Binder mutants against a tRNA methyltransferase, worked one at a time

The target is the putative tRNA (cytidine(34)-2'-O)-methyltransferase from Criibacterium bergeronii, and the binder is an 85-residue miniprotein.

Target sequence: MSLNIVLYEPEIALNTGNIVRTCVCTGATLHMIRPFGFIMSERTIKRSGMDYIQHADIRYYDSFEEYFEKYDLEKMFFFTTKSTKFHTEVKYPEDSHIIFGPESRGLPEKVRSLNPDHNVRIPMKNQDYVRSLNLANSVCVGIYEVIRQQNLSYFI

Starting binder, the first baseline: MLPLDERDLAFFRQFRETLEVSRREFLEELDRIAEAAERGMSGEATVAAVEQAYEDFERFNRGLVRLFERRVAENQERRAEALRQ

Here is the predicted structure of the unmutated complex.
């Protein structure tokens, strides 16, 4: 069983650094799809507090298509505030990939249209000043739901 | 190869729908580039932006074709397995 976190064109190095830590703690593979809003260097990673980078399994892709061609669309789940389905309302098969968009824009509509049944949302209060969770927090919520289903499924 | 069935036709309809979204997003990006050019972006930067937008559009659409091909191939295998039983 593998756990897979996918960042579509991430923009903020600090968020990526926190996500790297989450990946190391959970054993998840981190898939990073270019372009980034920062230079992925040891200095940038160190400034982001990434003690954990040396233990991380990080895969890089020059485009979404490069990533997309390697993996099964039916195992991909797209986190977007545009979905009406909560992240807890789908079943995550073995080797699921959970996919998150850039901080400022979220996933493009064309990506969200690839398999709409697999678009999911983390519930939030409906307030004028609440637009989205921080990316690193969203990733943590998402990956631990996958873990809950796959490691604790017989409790439900 | 077996003729396409109802599942394959559903894959084709999804491909067409996603391609239309891809086309619309591309045209919207061209509109944004045109606005930037009207606001003073250089001719060189404008041409580069158009080229990048087109490369992104073309790459995504090739991925859609490959998705359709994969889904048809998987359904061919599923149907062939069913015939062996």
């Amino acid at each position: 069983m593998s756990l897979n976190i996918v960042l579509y064109e991430p923009e903020i190095a600090l968020n990526t650094g926190n996500i790297v830590r989450t990946c190391v703690c959970t054993g998840a593979t981190l898939h990073m799809i270019r372009p980034f809003g920062f230079i992925m260097s040891e200095r940038t990673i160190k400034r982001s507090g990434m003690d954990y980078i040396q233990h991380a399994d990080i895969r890089y892709y020059d485009s979404f298509e490069e990533y997309f061609e390697k993996y099964d669309l039916e195992k991909m789940f797209f986190f977007t505030t545009k979905s009406t389905k909560f992240h807890t309302e789908v079943k995550y098969p073995e080797d699921s990939h959970i996919i998150f968009g850039p901080e400022s824009r979220g996933l493009p509509e064309k990506v969200r249209s690839l398999n709409p049944d697999h678009n999911v949302r983390i519930p939030m209060k409906n307030q004028d000043y609440v637009r989205s969770l921080n990316l690193a927090n969203s990733v943590c919520v998402g990956i631990y739901e996958v873990i809950r289903q796959q490691n604790l499924s017989y409790f439900i | 190869m077996l003729p396409l069935d109802e599942r394959d036709l559903a894959f084709f309809r999804q491909f067409r729908e996603t391609l239309e979204v891809s086309r619309r997003e591309f045209l919207e990006e061209l509109d944004r580039i045109a606005e930037a050019a009207e606001r003073g972006m250089s001719g060189e930067a404008t041409v580069a932006a158009v080229e990048q937008a087109y490369e992104d559009f073309e790459r995504f659409n090739r991925g859609l074709v490959r998705l359709f091909e994969r889904r048809v191939a998987e359904n061919q295998e599923r149907r062939a397995e069913a015939l062996r039983q």

Every structure and every verdict on binding below comes from computation; none has been measured.

1. Q: The first mutant carries a single change, V21I. V21 is on the binder's helix 1, where it rests against E109 and K110 of the target. Tag the V21I mutant with one of: better, worse, tie.

A: Better, by prediction, and V21I joins the baseline. I21 keeps the same two target neighbours, E109 and K110. Nearby, the binder's T18 gains a hydrogen bond to the S113 side chain, while the binder's E25 loses some packing against E109. A likely reason is size: isoleucine has one more carbon than valine with which to fill the same greasy contact.

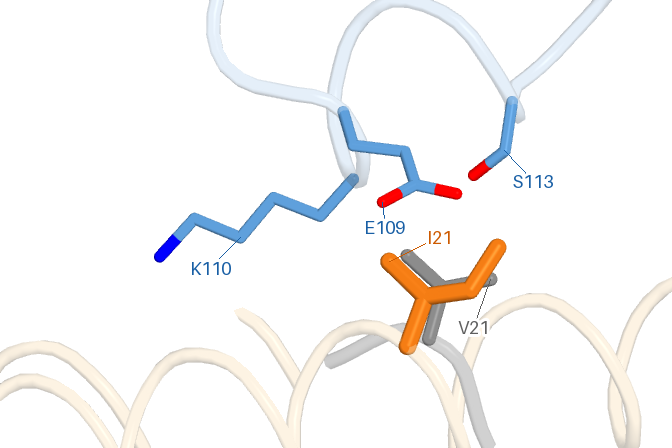
Close-up of V21I with target residues E109, K110 and S113; the old side chain is gray, the new one orange and the target's residues blue. Each close-up shows one of several predicted models, with close polar atoms joined by dashes; the text follows the consensus of the predictions, so the two can differ.

2. Q: The next mutant has three changes: I21D, S22N and L67N. I21 lies against target E109 and K110, its neighbour S22 only grazes K110, and L67, on the binder's helix 2, is in contact with target F68 and L73. Hey, I21D with S22N and L67N: good idea or bad idea for binding?

A: Bad idea; predicted binding drops by a large margin, and the baseline stands. The model settles on no reliable pose, so there are no new contacts to read. Two greasy side chains have become polar, which probably costs hydrophobic contact, and D21 would also bring a negative charge near E109. The three changes came together, so the blame can't be divided.

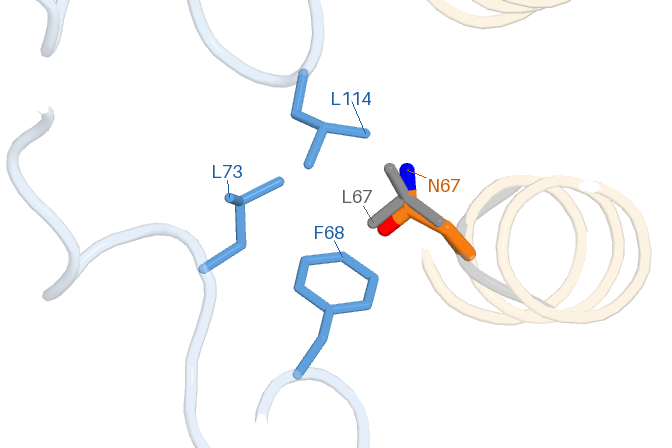
Close-up of L67N, laid onto the earlier design's pose, with target residues F68, L73 and L114.

3. Q: R59 is on the binder's helix 2, packed against target S63 and E65 and paired by charge with E65. The only change is R59H. Would this mutant bind the target better or worse than the baseline?

A: Worse than the baseline, by prediction, so R59 stays. No dependable pose emerges for H59. Histidine is shorter than arginine and mostly uncharged at neutral pH, so the likely loss is the salt bridge to the acidic E65.

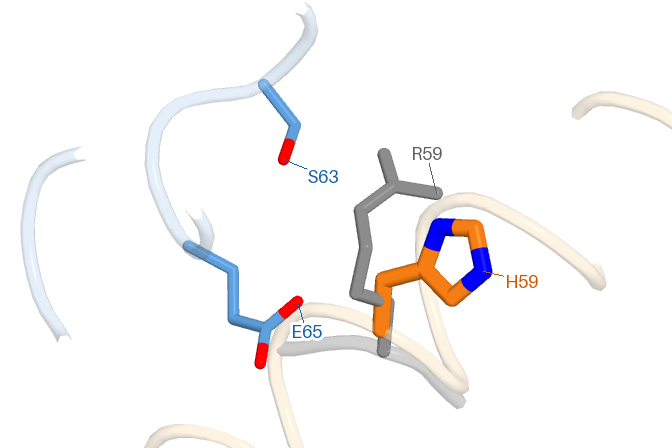
Close-up of R59H with target residues S63 and E65.

4. Q: Two changes come together here, E38A on the binder's helix 1 and E74Q on its helix 2. Neither glutamate has a lasting contact with the target. How would you characterise the impact of E38A plus E74Q on the bound state?

A: The bound state is predicted to be stabilised, and both changes are carried forward. A38 and Q74 don't touch the target either, and the one shift at the interface is a loss: the binder's F60 no longer packs against target L114. The mutant sheds two negative charges, but the contacts don't explain the gain or say which change matters.

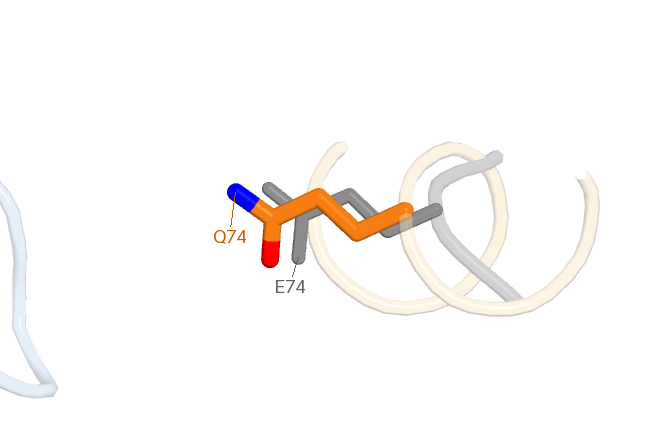
Close-up of E74Q; no target residue is close enough to be drawn.

5. Q: This mutant combines S22P, E25A and L67F. S22 grazes target K110. E25 uses its side chain to hydrogen-bond the backbone of E109 and K110, and it lies against K110, although its charge matches that of nearby E109. L67 touches target F68 and L73. State how these three changes alter the interaction between the binder and the target.

A: The interaction is predicted to be greatly diminished, and the baseline stands. Again no trustworthy pose is found. Proline tends to disrupt a helix, and alanine can't make E25's side-chain hydrogen bonds, so either could plausibly do harm. L67F puts a bulkier aromatic ring where leucine was, but nothing here isolates its effect.

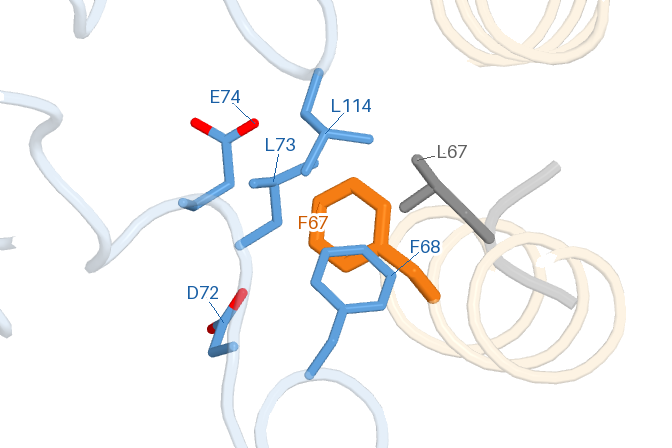
Close-up of L67F with target residues F68, D72, L73, E74 and L114.

6. Q: L9Q and R39S are both on the binder's helix 1, and neither original residue has a steady contact with the target. Tag the L9Q and R39S mutant with one of: better, worse, tie.

A: Better, by prediction; both changes enter the baseline. Q9 and S39 stay clear of the target. Elsewhere the traffic is mixed: the binder's R70 gains a hydrogen bond to the backbone of target F68, while Q14 loses one to the backbone of L114 and T18 loses its packing against S113. These contacts don't settle why the mutant improves.

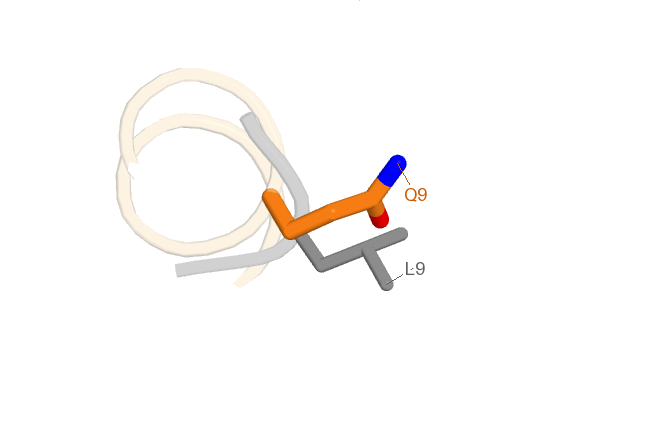
Close-up of L9Q; no target residue is close enough to be drawn.

7. Q: M41 is in the loop between the binder's helices, away from the target. Hey, M41L: good idea or bad idea for binding?

A: Neither, really. Predicted binding holds steady, and M41 remains in the baseline. L41 makes no lasting target contact either. Swapping one greasy side chain for another of similar size, away from the interface, would be expected to matter little.

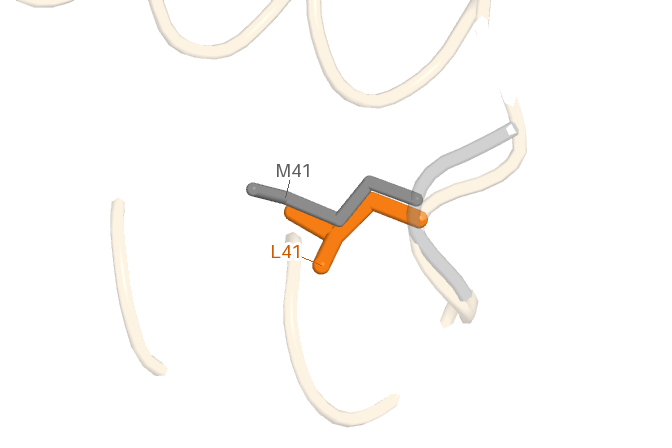
Close-up of M41L; no target residue is close enough to be drawn.

8. Q: R79 lies towards the end of the binder's helix 2 and makes no steady contact with the target. The single change is R79A. Would this mutant bind the target better or worse than the baseline?

A: Worse than the baseline, by prediction, so R79 stays. A79 has no target contact, just as R79 had none, so the contacts don't account for the loss. The change does remove a positive charge, which might matter at a distance, but that is only a possibility.

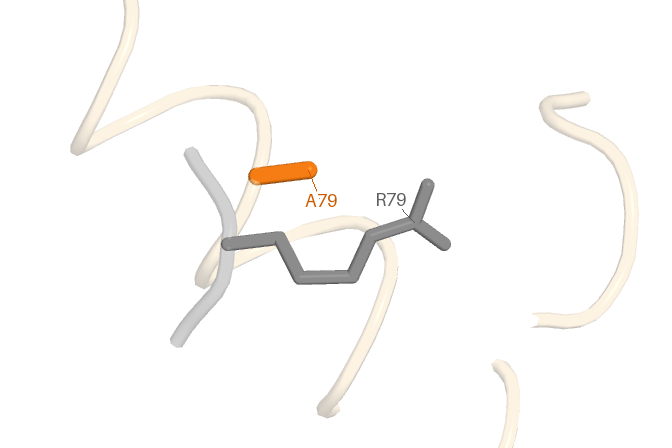
Close-up of R79A; no target residue is close enough to be drawn.

9. Q: E25L and F60L are paired. E25 hydrogen-bonds the backbone of target E109 and K110 through its side chain, and F60, on helix 2, rests against target E65 and K110. How would you characterise the impact of E25L plus F60L on the bound state?

A: The bound state is predicted to be strongly destabilised, and neither change is kept. The model gives no pose to rely on. Leucine can't form E25's side-chain hydrogen bonds, and it lacks F60's aromatic ring; either loss could contribute, and the pair doesn't separate them.

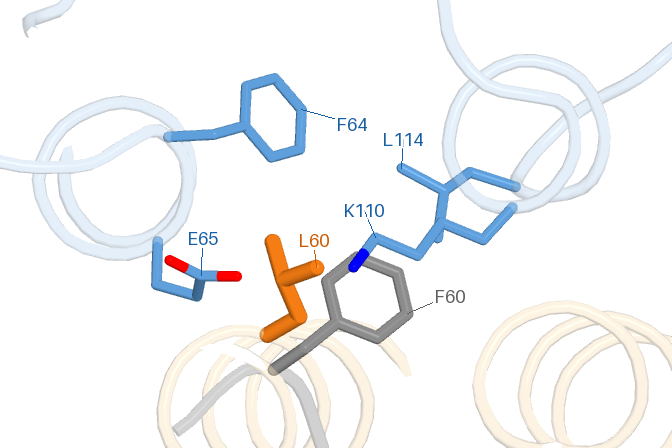
Close-up of F60L, laid onto the earlier design's pose, with target residues F64, E65, K110 and L114.

10. Q: I21V returns position 21 to its starting residue, and D56E lengthens an acidic side chain on helix 2. I21 packs against target E109 and K110; D56 has no steady target contact. State how I21V with D56E alters the interaction between the binder and the target.

A: The interaction is predicted to be much diminished, and the baseline keeps I21 and D56. V21 still meets E109 and K110, and E56 touches nothing on the target. Losing a carbon from the greasy contact fits the direction of the result, but the contacts don't explain so large a drop, and D56E may share in it.

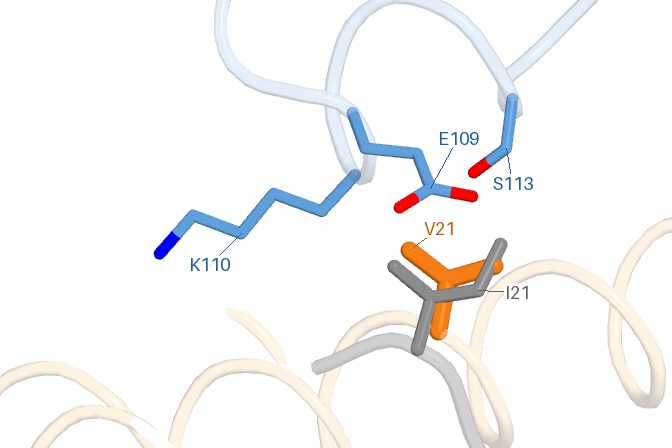
Close-up of I21V with target residues E109, K110 and S113.

11. Q: Three aromatic changes arrive at once: T18W, I21Y and F60W. T18 hydrogen-bonds both the backbone and the side chain of target S113, I21 rests against E109 and K110, and F60 against E65 and K110. Tag this mutant with one of: better, worse, tie.

A: Worse, by prediction, and the baseline stands. Yet the new side chains touch more of the target. W18 reaches L73, S113 and L114, and hydrogen-bonds the backbone of the last two; Y21 adds S113; W60 meets F64, F68, K110, V111 and L114. Around them, the binder's Q14 and E25 trade some contacts for others. Perhaps such bulky rings fit only at a cost that the extra contacts don't repay, though no single change can be blamed.

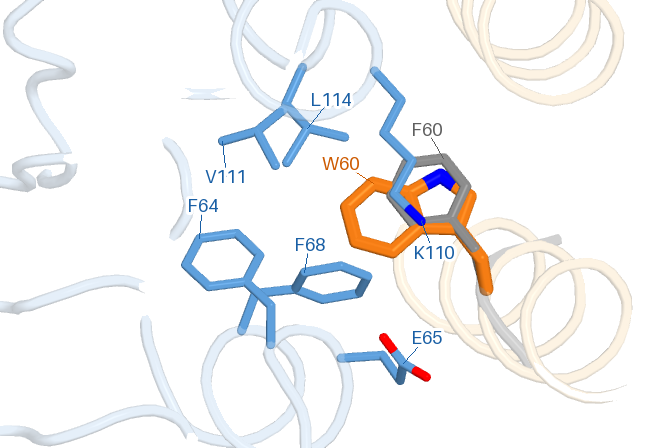
Close-up of F60W with target residues F64, E65, F68, K110, V111 and L114.

12. Q: E77 is on the binder's helix 2, with no lasting contact to the target. Hey, E77A: good idea or bad idea for binding?

A: Neither, really. Predicted binding is about the same, and E77 stays. A77 doesn't meet the target either, so a neutral result is unsurprising.

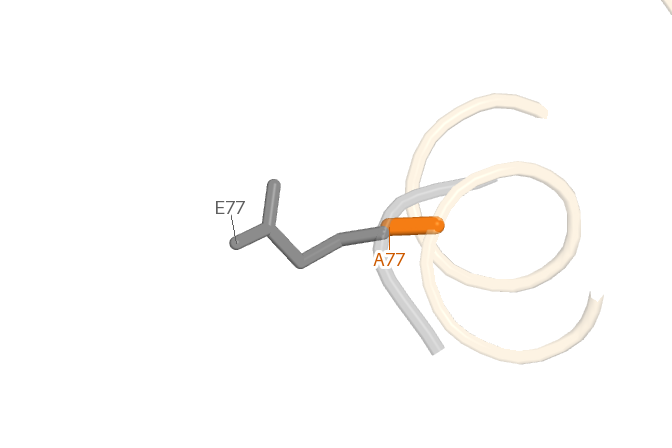
Close-up of E77A; no target residue is close enough to be drawn.

13. Q: T18V and R59H are combined. T18 hydrogen-bonds the backbone and side chain of target S113; R59 packs against S63 and E65 and forms a salt bridge with E65. Would this mutant bind the target better or worse than the baseline?

A: Worse than the baseline, by prediction, and neither change is kept. V18 still packs against S113 but, having no hydroxyl, loses both hydrogen bonds. H59 keeps only a slight touch on E65, without the salt bridge. R59H was also predicted worse on its own, so it probably contributes here; the share due to T18V stays open.

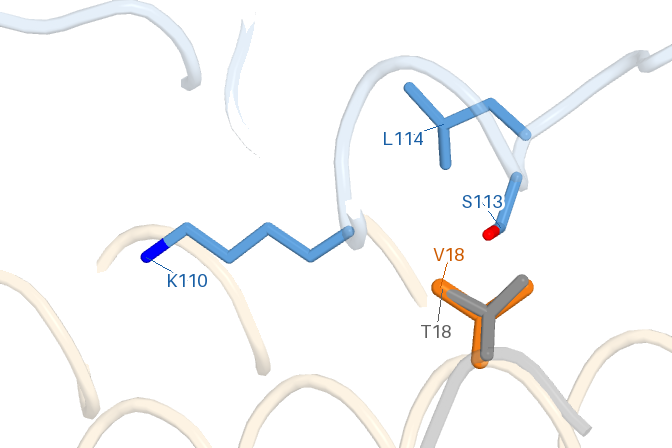
Close-up of T18V with target residues K110, S113 and L114.

14. Q: E17I and A34E on helix 1 join M41L in the loop. None of the three original residues has a steady target contact. How would you characterise the impact of E17I, A34E and M41L on the bound state?

A: The bound state is predicted to be stabilised, and all three changes enter the baseline. I17, E34 and L41 stay off the target, and no other contact shifts, so the interface offers no explanation. M41L alone made no clear difference earlier, which points towards E17I, A34E or the combination.

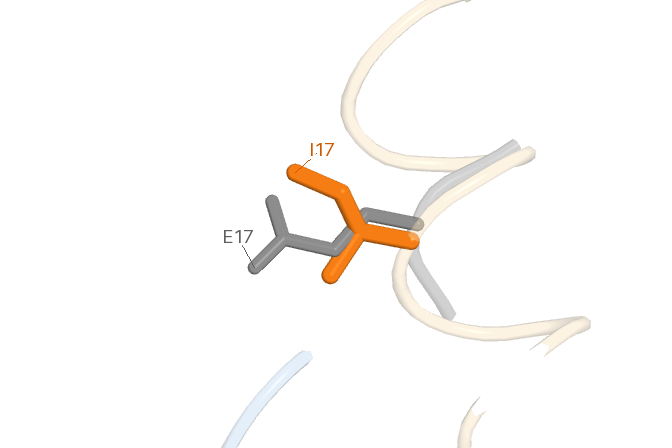
Close-up of E17I; no target residue is close enough to be drawn.

15. Q: R7K on helix 1 is paired with F57Y on helix 2; both original residues are clear of the target. State how R7K with F57Y alters the interaction between the binder and the target.

A: It leaves the predicted interaction about unaltered, and the baseline stands. K7 and Y57 make no steady target contact. Both changes are mild, one keeping the positive charge and the other the aromatic ring.

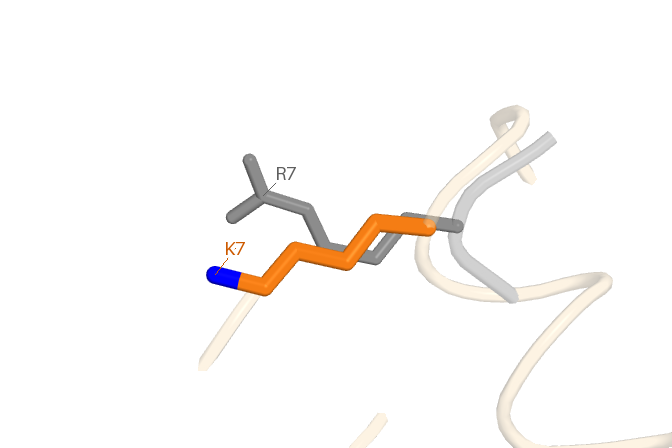
Close-up of R7K; no target residue is close enough to be drawn.

16. Q: R7K appears again, now with L4F in the loop before helix 1. Neither L4 nor R7 has a lasting target contact. Tag the L4F and R7K mutant with one of: better, worse, tie.

A: Tie, by prediction, so neither change is adopted. F4 and K7 remain away from the target. The binder's R71 gains a hydrogen bond to the backbone of target L114, but this brings no clear predicted benefit.

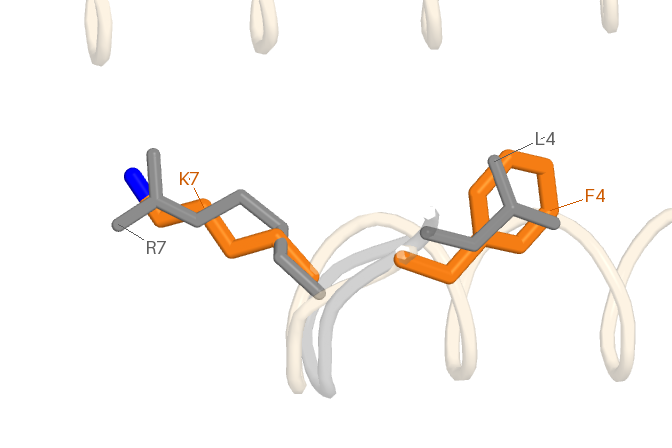
Close-up of L4F and R7K; no target residue is close enough to be drawn.

The best design is therefore the baseline left by mutant 14. It carries V21I, E38A, E74Q, L9Q, R39S, E17I, A34E and M41L, and is predicted to bind far better than the start.

Final binder: MLPLDERDQAFFRQFRITLEISRREFLEELDRIEEAAASGLSGEATVAAVEQAYEDFERFNRGLVRLFERRVAQNQERRAEALRQ

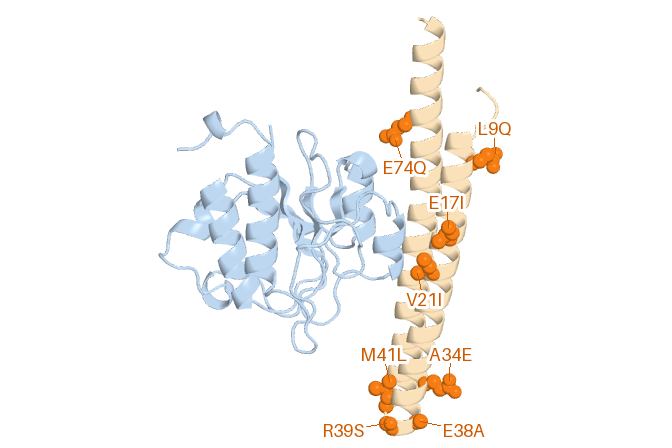
The whole final complex, with the target pale blue, the binder pale orange and the side chains that differ from the start shown as orange spheres.

What does this target want from a binder? The predictions favor two helices with different jobs. On helix 1, position 21 wants a medium-sized greasy side chain against target E109 and K110. Isoleucine beats valine there when changed alone; aspartate and tyrosine appear only in losing combinations. T18 and E25 offer side-chain hydrogen bonds to the target's backbone, and every mutant that replaces either one is predicted worse, though always alongside other changes.

On helix 2, position 59 wants arginine to pair with the acidic E65; histidine loses both times. F60 and L67 supply greasy contact, and their replacements also fail, but only in company. R66 and R71 form salt bridges with target E69 and E74, as R24 on helix 1 does with E109. These three were never changed, so keeping them is sensible rather than proven.

Avoid polar groups in the greasy contacts, proline within helix 1 and crowded aromatic rings, bearing in mind that each warning rests on combined changes. Positions off the interface deserve attention too: several predicted gains came from there, and so did the loss with R79A, for reasons the contacts don't reveal.